Fitting a minibinder to copper resistance protein C

How does a small helical protein hold on to a surface that is part oily and part charged? That is the problem at this site on copper resistance protein C from Pseudomonas, where phenylalanine, valine and threonine side chains lie among lysines and a glutamate. Nonpolar groups gain from being covered, while charged groups give up water at a cost unless they find a partner.

The target sequence: MLLKKALTTAALLGSLLAASSVFAHAHLKSQVPAADSTVSAPTELRLVFSEGVEATFTKVTINGVPAKKLATEGSDKKTLIVTPDAPLTAGEYKVEWHAVSVDTHKSEGAYSFKVGQ

The starting binder, 66 residues long: GKKLIKKPKTSEEALALFLEVKKKKAAVAAAAQQQGQEGAEEEMEELDEMIEELAKMFQENWDEES

A model of the two together, with the target as the first chain:
Amino acid sequence: MLLKKALTTAALLGSLLAASSVFAHAHLKSQVPAADSTVSAPTELRLVFSEGVEATFTKVTINGVPAKKLATEGSDKKTLIVTPDAPLTAGEYKVEWHAVSVDTHKSEGAYSFKVGQ
Amino acid sequence: GKKLIKKPKTSEEALALFLEVKKKKAAVAAAAQQQGQEGAEEEMEELDEMIEELAKMFQENWDEES
Repeated sequence: MLLKKALTTAALLGSLLAASSVFAHAHLKSQVPAADSTVSAPTELRLVFSEGVEATFTKVTINGVPAKKLATEGSDKKTLIVTPDAPLTAGEYKVEWHAVSVDTHKSEGAYSFKVGQ
Repeated sequence: GKKLIKKPKTSEEALALFLEVKKKKAAVAAAAQQQGQEGAEEEMEELDEMIEELAKMFQENWDEES
């Protein structure tokens, strides 16, 4: 008798109606340099996401210029290390990001910081 | 070789193919841990190359869809 397969299908459908949190998308939680801060010229940016991200499917631009390198740090892949294409000089910088979570959900956002003396 | 036989037409198709490659990488890693490393490093490198190609196609499709 193969009755248990039908019960499994019905239970799955019931679960969809009781869906819980929708935090599957990676949201940017913090940045180094922090958003709206003024800092000395950094050699890298650190973007901390709510979920792990796939560096190879993620894009980051700094004032419209694609980052030289992207890599995740840590086993949870929540920290994205961003290497700028060229050393950052004094000025204002807009960081735009398009990320894919390890659960393959797309998200995007932007923030700004300043480099000063 | 045949690194990427099927070309995805959308960013979602590229992500679906990426999930299949991730699954295969996990299986290769598990087998290497069980049986030793022979051939695993080459297969992992080939899978990483497929991921690079999928990522490029994903970005192209995402840009067009946006």

Every structure and change in binding here is computed, not measured.

The binder begins with two helices against the target. Its L15, F18, A55 and F58 gather around target F57, its E12 and E65 form salt bridges with target K106, and its K22 pairs with target E54. Each mutant is made from, and compared with, the best design so far, called the parent sequence.

1. Problem: The claim is that Q37S/Q59H binds better than the parent sequence. Agree or disagree? Solution: Agree, it is predicted to bind better. On binder helix 2, Q59 hydrogen-bonds to the backbone of target F57, whereas H59 rests against F57 and T58. A flat ring may suit this surface better than a flexible amide. Loop position 37 makes no lasting contact either way, but the substitutions arrive together, so neither can take sole credit. Both are carried forward.

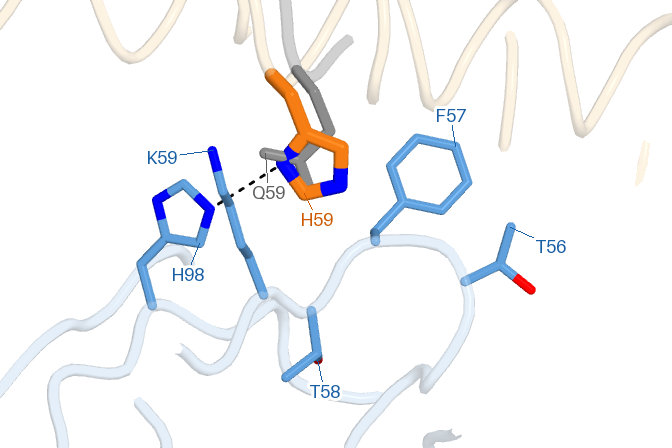
Q59H beside target F57 and T58, with the old side chain in gray, the new one in orange and target residues in blue. Only one of the repeated predictions is pictured each time, with dashes for its possible hydrogen bonds; the description keeps to bonds found in a majority of the models.

2. Problem: Judge H59D/D63N: does binding to the target drop? Solution: Yes, predicted binding drops. D59 gains a salt bridge with target K59 but gives up the histidine's contacts with F57 and T58. Further along helix 2, N63 loses the aspartate's faint touch on target K59 and H98. An exposed ion pair may be poor payment for the lost packing. The parent sequence stays.

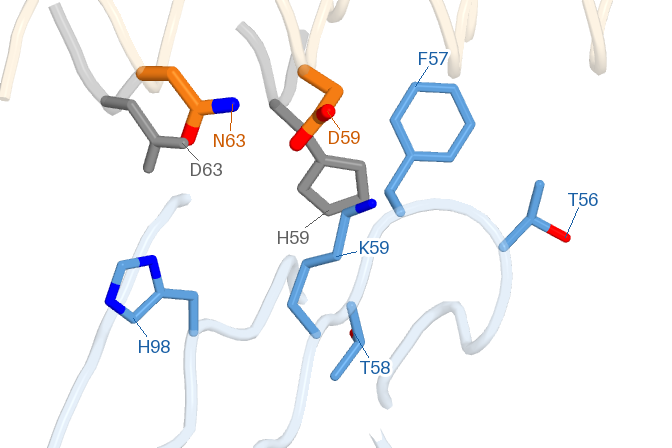
H59D/D63N with target F57, T58, K59 and H98.

3. Problem: Can L19A out-bind the parent sequence? Solution: No, it falls far short in the prediction, with no reliable placement on the target. L19, on helix 1, touches target T104 in the starting design but has no persistent contact in the parent sequence, so contacts alone don't explain the loss. Perhaps leucine's bulk supports the neighboring interface residues. L19 is kept.

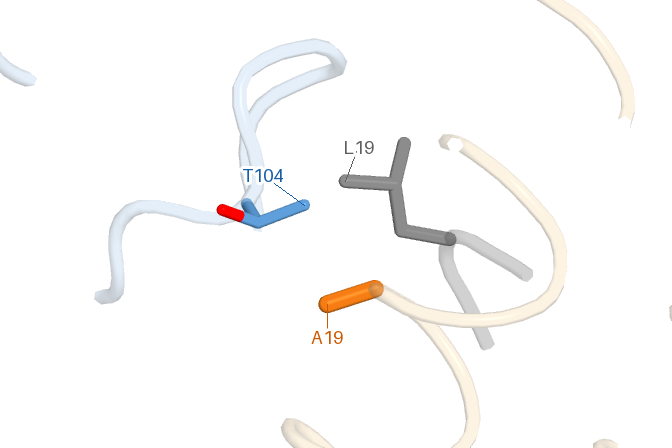
L19A and target T104.

4. Problem: Does E12D/E65Y do anything to binding at all? Solution: Yes, it weakens computed binding. On helix 1, the shorter D12 still pairs with target K106. On helix 2, Y65 loses the glutamate's salt bridge to that lysine and finds no replacement. Binder W62 also leaves K106 and gains a hydrogen bond to target H98. Weaker engagement of the lysine is a plausible cause, and neither substitution is adopted.

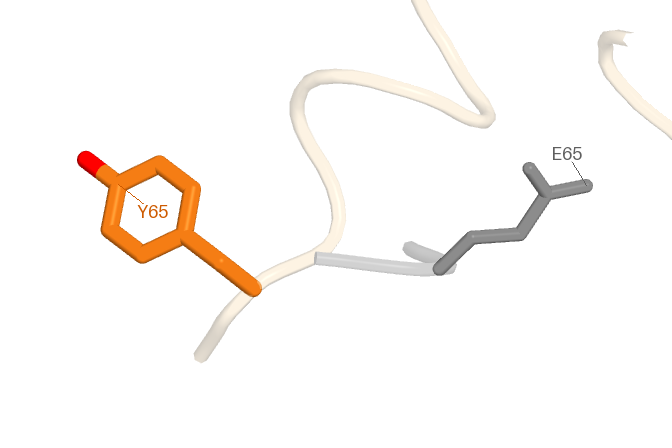
E65Y, with the old binder laid onto the new pose and no target residue close enough to draw.

5. Problem: Suppose S11D/D63S is called a better binder than the parent sequence. Do you agree? Solution: Disagree; it is predicted to bind far worse. In the parent sequence, S11 on helix 1 hydrogen-bonds to target K106, and D63 grazes target K59 and H98. The mutant has no dependable pose to inspect. An acid beside a lysine looks attractive, but next to binder E12 it might crowd negative charge. The loss at 63 could matter too. Both substitutions are discarded.

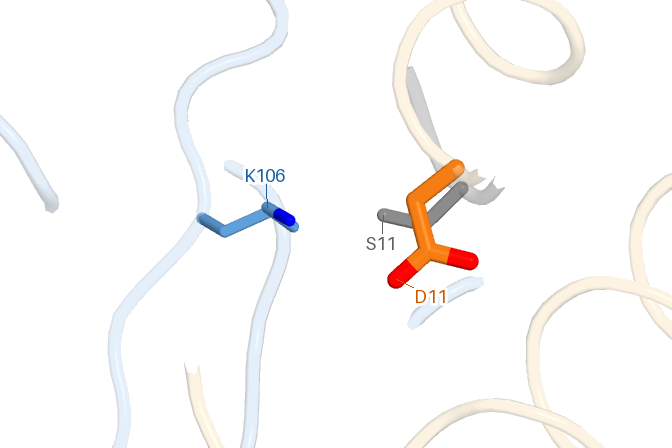
S11D near target K106, with the mutant laid onto the earlier design's pose.

6. Problem: Does binding fall with I51T/H59F? Solution: Yes, modelled binding falls. On helix 2, I51 only brushes target T56 and F57, while T51 settles against T56. F59 keeps the histidine's contacts with target F57 and T58 and adds K59, so the contacts don't account for the decline. Threonine's weaker helix preference or the loss of histidine's polar nitrogens might contribute. The parent sequence stands.

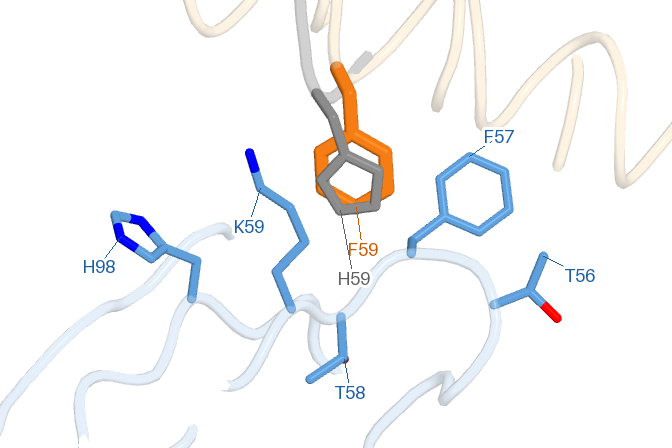
H59F with target T56, F57, T58 and K59.

7. Problem: Can F18H/E65Q beat the parent sequence? Solution: No, its predicted binding is far weaker. On helix 1, H18 lies against target E54 and F57 just as F18 does, but brings a more polar ring to an oily neighbor. Q65 has roughly glutamate's shape without its charge, and the salt bridge to target K106 disappears. Either change could be costly, and neither is kept.

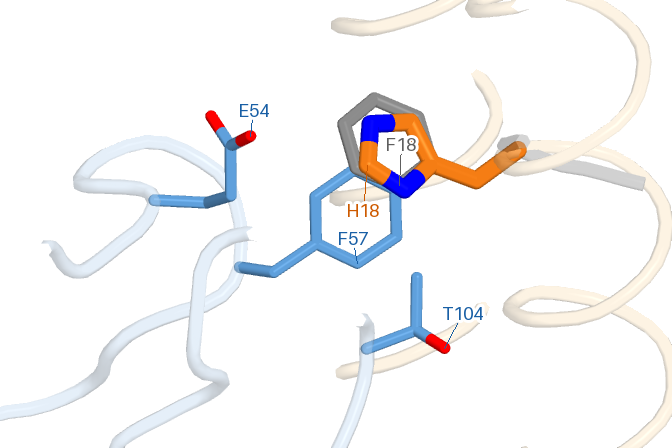
F18H with target E54, F57 and T104.

8. Problem: Does F18Q/I51P make any difference to binding? Solution: Yes, it greatly weakens predicted binding, and the complex becomes uncertain. Glutamine replaces the ring that covered target E54 and F57 with a polar amide. I51 had only light contact with target T56 and F57, but proline lacks a backbone NH and may disrupt helix 2. With both hazards present, the blame can't be divided. The parent sequence is unchanged.

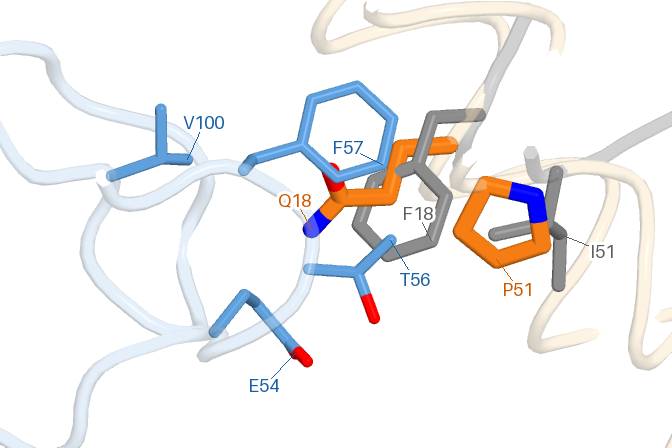
F18Q/I51P near target E54, T56, F57 and V100, with the mutant laid onto the earlier design's pose.

9. Problem: The claim is that E65Y alone improves on the parent sequence. Agree or disagree? Solution: Disagree; computed binding is far worse, and no convincing pose emerges. Tyrosine cannot supply the charge that E65 offers target K106. This isolates the substitution and suggests that the acid near the end of helix 2 matters. Why the loss was milder alongside E12D is unclear. E65 stays.

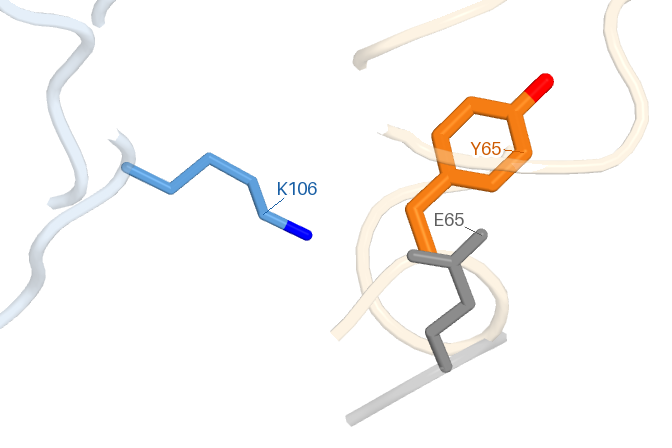
E65Y near target K106, with the mutant laid onto the earlier design's pose.

10. Problem: Judge I51L/L54E: does binding go down? Solution: Yes, it goes down steeply in the prediction, leaving the binder's position unresolved. Both original helix 2 residues skim target F57, and I51 also skims T56. Leucine preserves the oily character at 51, whereas glutamate at binder position 54 puts a charge by an aromatic patch. That makes L54E the likelier culprit, though it isn't tested alone. Both are dropped.

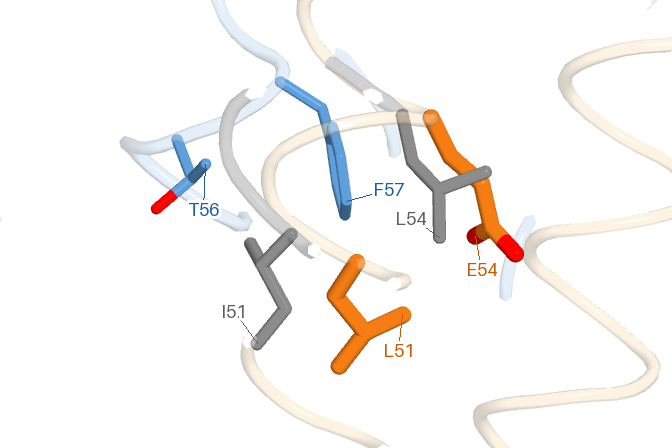
I51L/L54E with target T56 and F57.

11. Problem: Can W62Q/S66Q outdo the parent sequence? Solution: Yes, it is predicted to bind more strongly. W62, on helix 2, spreads across target H98, K106, S107 and E108, while Q62 just reaches K106. The binder's terminal position 66 has no stable contact before or after, and binder H59 loses its contact with target T58. Thinner contacts don't explain a gain, though this polar stretch may prefer a small amide to a bulky indole. The pair joins the parent sequence.

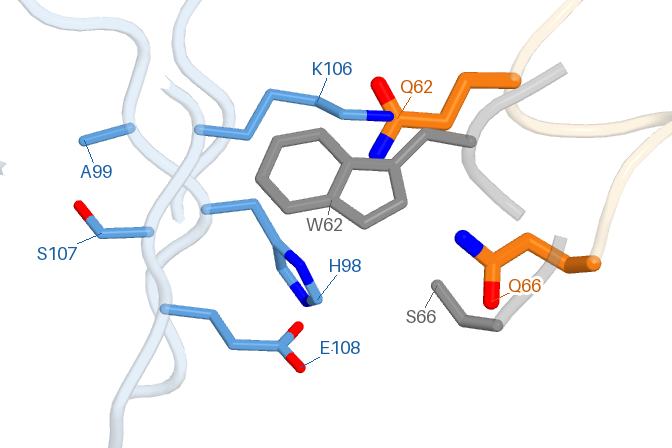
W62Q/S66Q with target H98, K106, S107 and E108.

12. Problem: Does L54F/F58V affect binding at all? Solution: Yes, it sharply weakens modelled binding, and no trustworthy arrangement is found. F58 on helix 2 spans target F57, V100 and K106. Valine is much shorter and less comfortable in a helix, so it probably leaves a gap. A larger ring in place of L54, which lightly touches target F57, evidently doesn't rescue the mutant and may add crowding. Neither is retained.

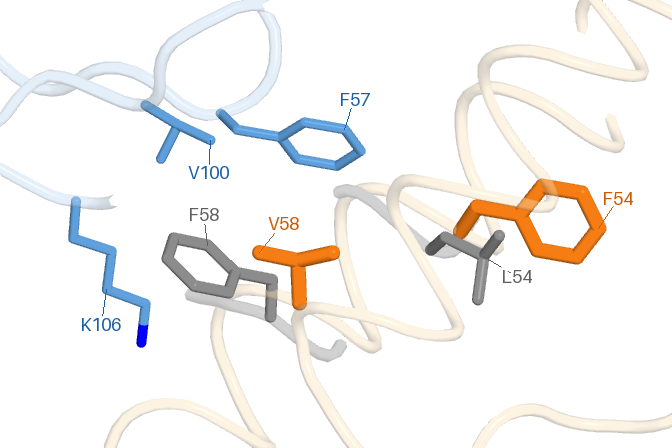
L54F/F58V with target F57, V100 and K106.

13. Problem: F18L is said to bind better than the parent sequence. Agree or disagree? Solution: Agree, the prediction improves. L18 keeps the phenylalanine's contacts with target F57 and T104 and lets go of E54. Binder L54 now sits against target F57. Binder K22 trades its backbone hydrogen bond to target V102 for packing on that residue, and comes near the like-charged target K77. Leucine stays nonpolar, unlike the histidine and glutamine tried here, and its smaller size may let both helices settle around F57. It is carried forward.

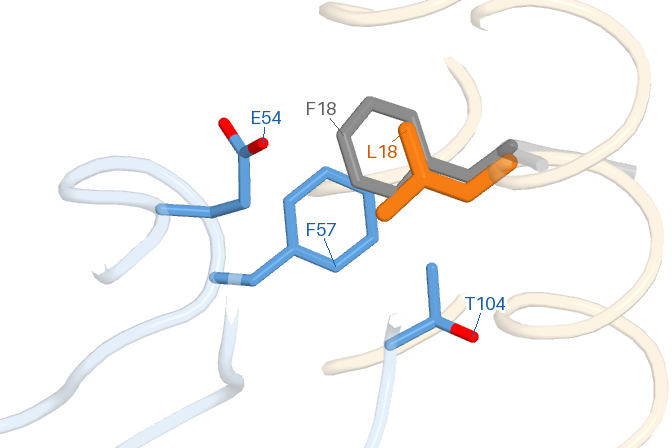
F18L with target E54, F57 and T104.

14. Problem: Does binding drop with E12N/E52K? Solution: No, predicted binding holds about steady. N12 replaces the salt bridge to target K106 with a hydrogen bond, and binder S11 gains a hydrogen bond to the same lysine, which may compensate. Binder K22 loses its packing on target V102. Position 52 on helix 2 has no regular target partner with either charge. The parent sequence remains.

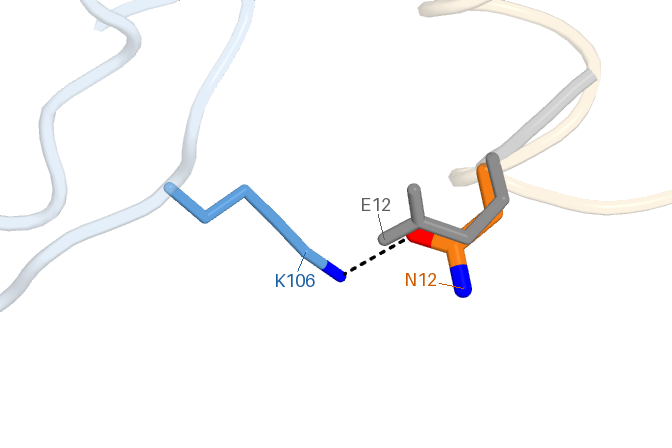
E12N beside target K106.

15. Problem: Can E42R out-bind the parent sequence? Solution: No, the two roughly tie in the prediction. Neither side chain at this helix 2 position keeps contact with the target, which probably explains why reversing the charge matters so little. E42 is left in place.

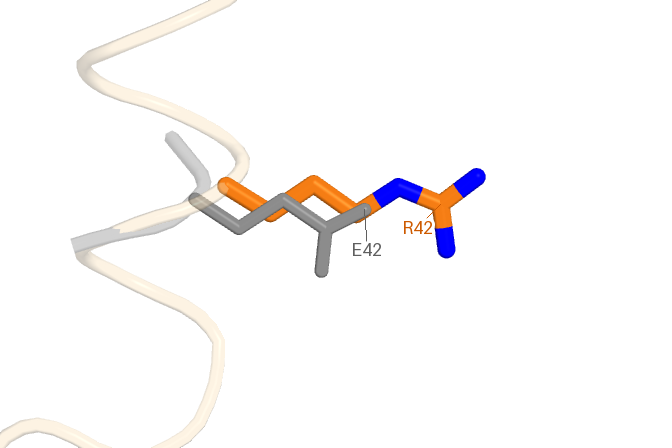
E42R, with no target residue close enough to draw.

16. Problem: Does S11E do anything to binding? Solution: Yes, it weakens computed binding greatly. S11 only grazes target K106 in this parent sequence, and E11 forms a salt bridge with it, so the new contact doesn't explain the result. As with aspartate here, another acid beside binder E12 may bring repulsion, or serine may be useful for capping the start of helix 1. S11 is kept.

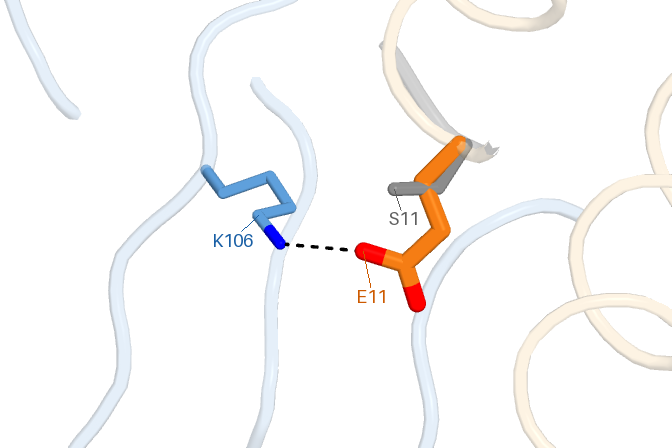
S11E beside target K106.

The best design overall comes from mutant 13 and carries F18L/Q37S/W62Q/S66Q along with Q59H. It is predicted to bind far better than the starting design, with a confidently modelled interface.

Its sequence: GKKLIKKPKTSEEALALLLEVKKKKAAVAAAAQQQGSEGAEEEMEELDEMIEELAKMFHENQDEEQ

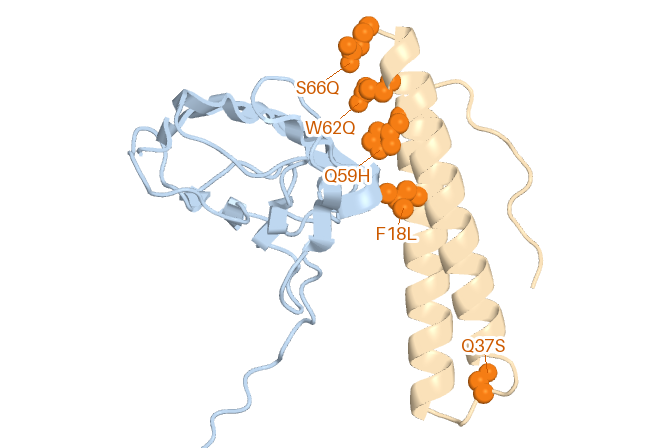
The final complex, with the target in pale blue, the binder in pale orange and side chains that differ from the start as orange spheres.

So what does this target want? The predictions favor nonpolar cover for target F57, V100 and T104, supplied by binder L15, L18, L19, L54, A55 and F58. Leucine does better than phenylalanine at 18, and shrinking L19 is costly. Mutants that make 18 or 54 polar, shrink 58 or put proline at 51 all fare badly, although each carries a second substitution.

Around that patch, the predictions favor particular polar partners. Binder H59 lies against target F57 and K59 and hydrogen-bonds to the T56 backbone, while binder K22 pairs with target E54 and binder D63 with target K59. Binder E12 pairs with target K106, though asparagine seems tolerable there. Glutamate at binder 65 is worth keeping, even though its salt bridge is not among the final contacts, and glutamine is favored over tryptophan at 62, at least alongside S66Q. Keep serine at binder 11 and avoid acids there: an extra salt bridge is no guarantee of better predicted binding.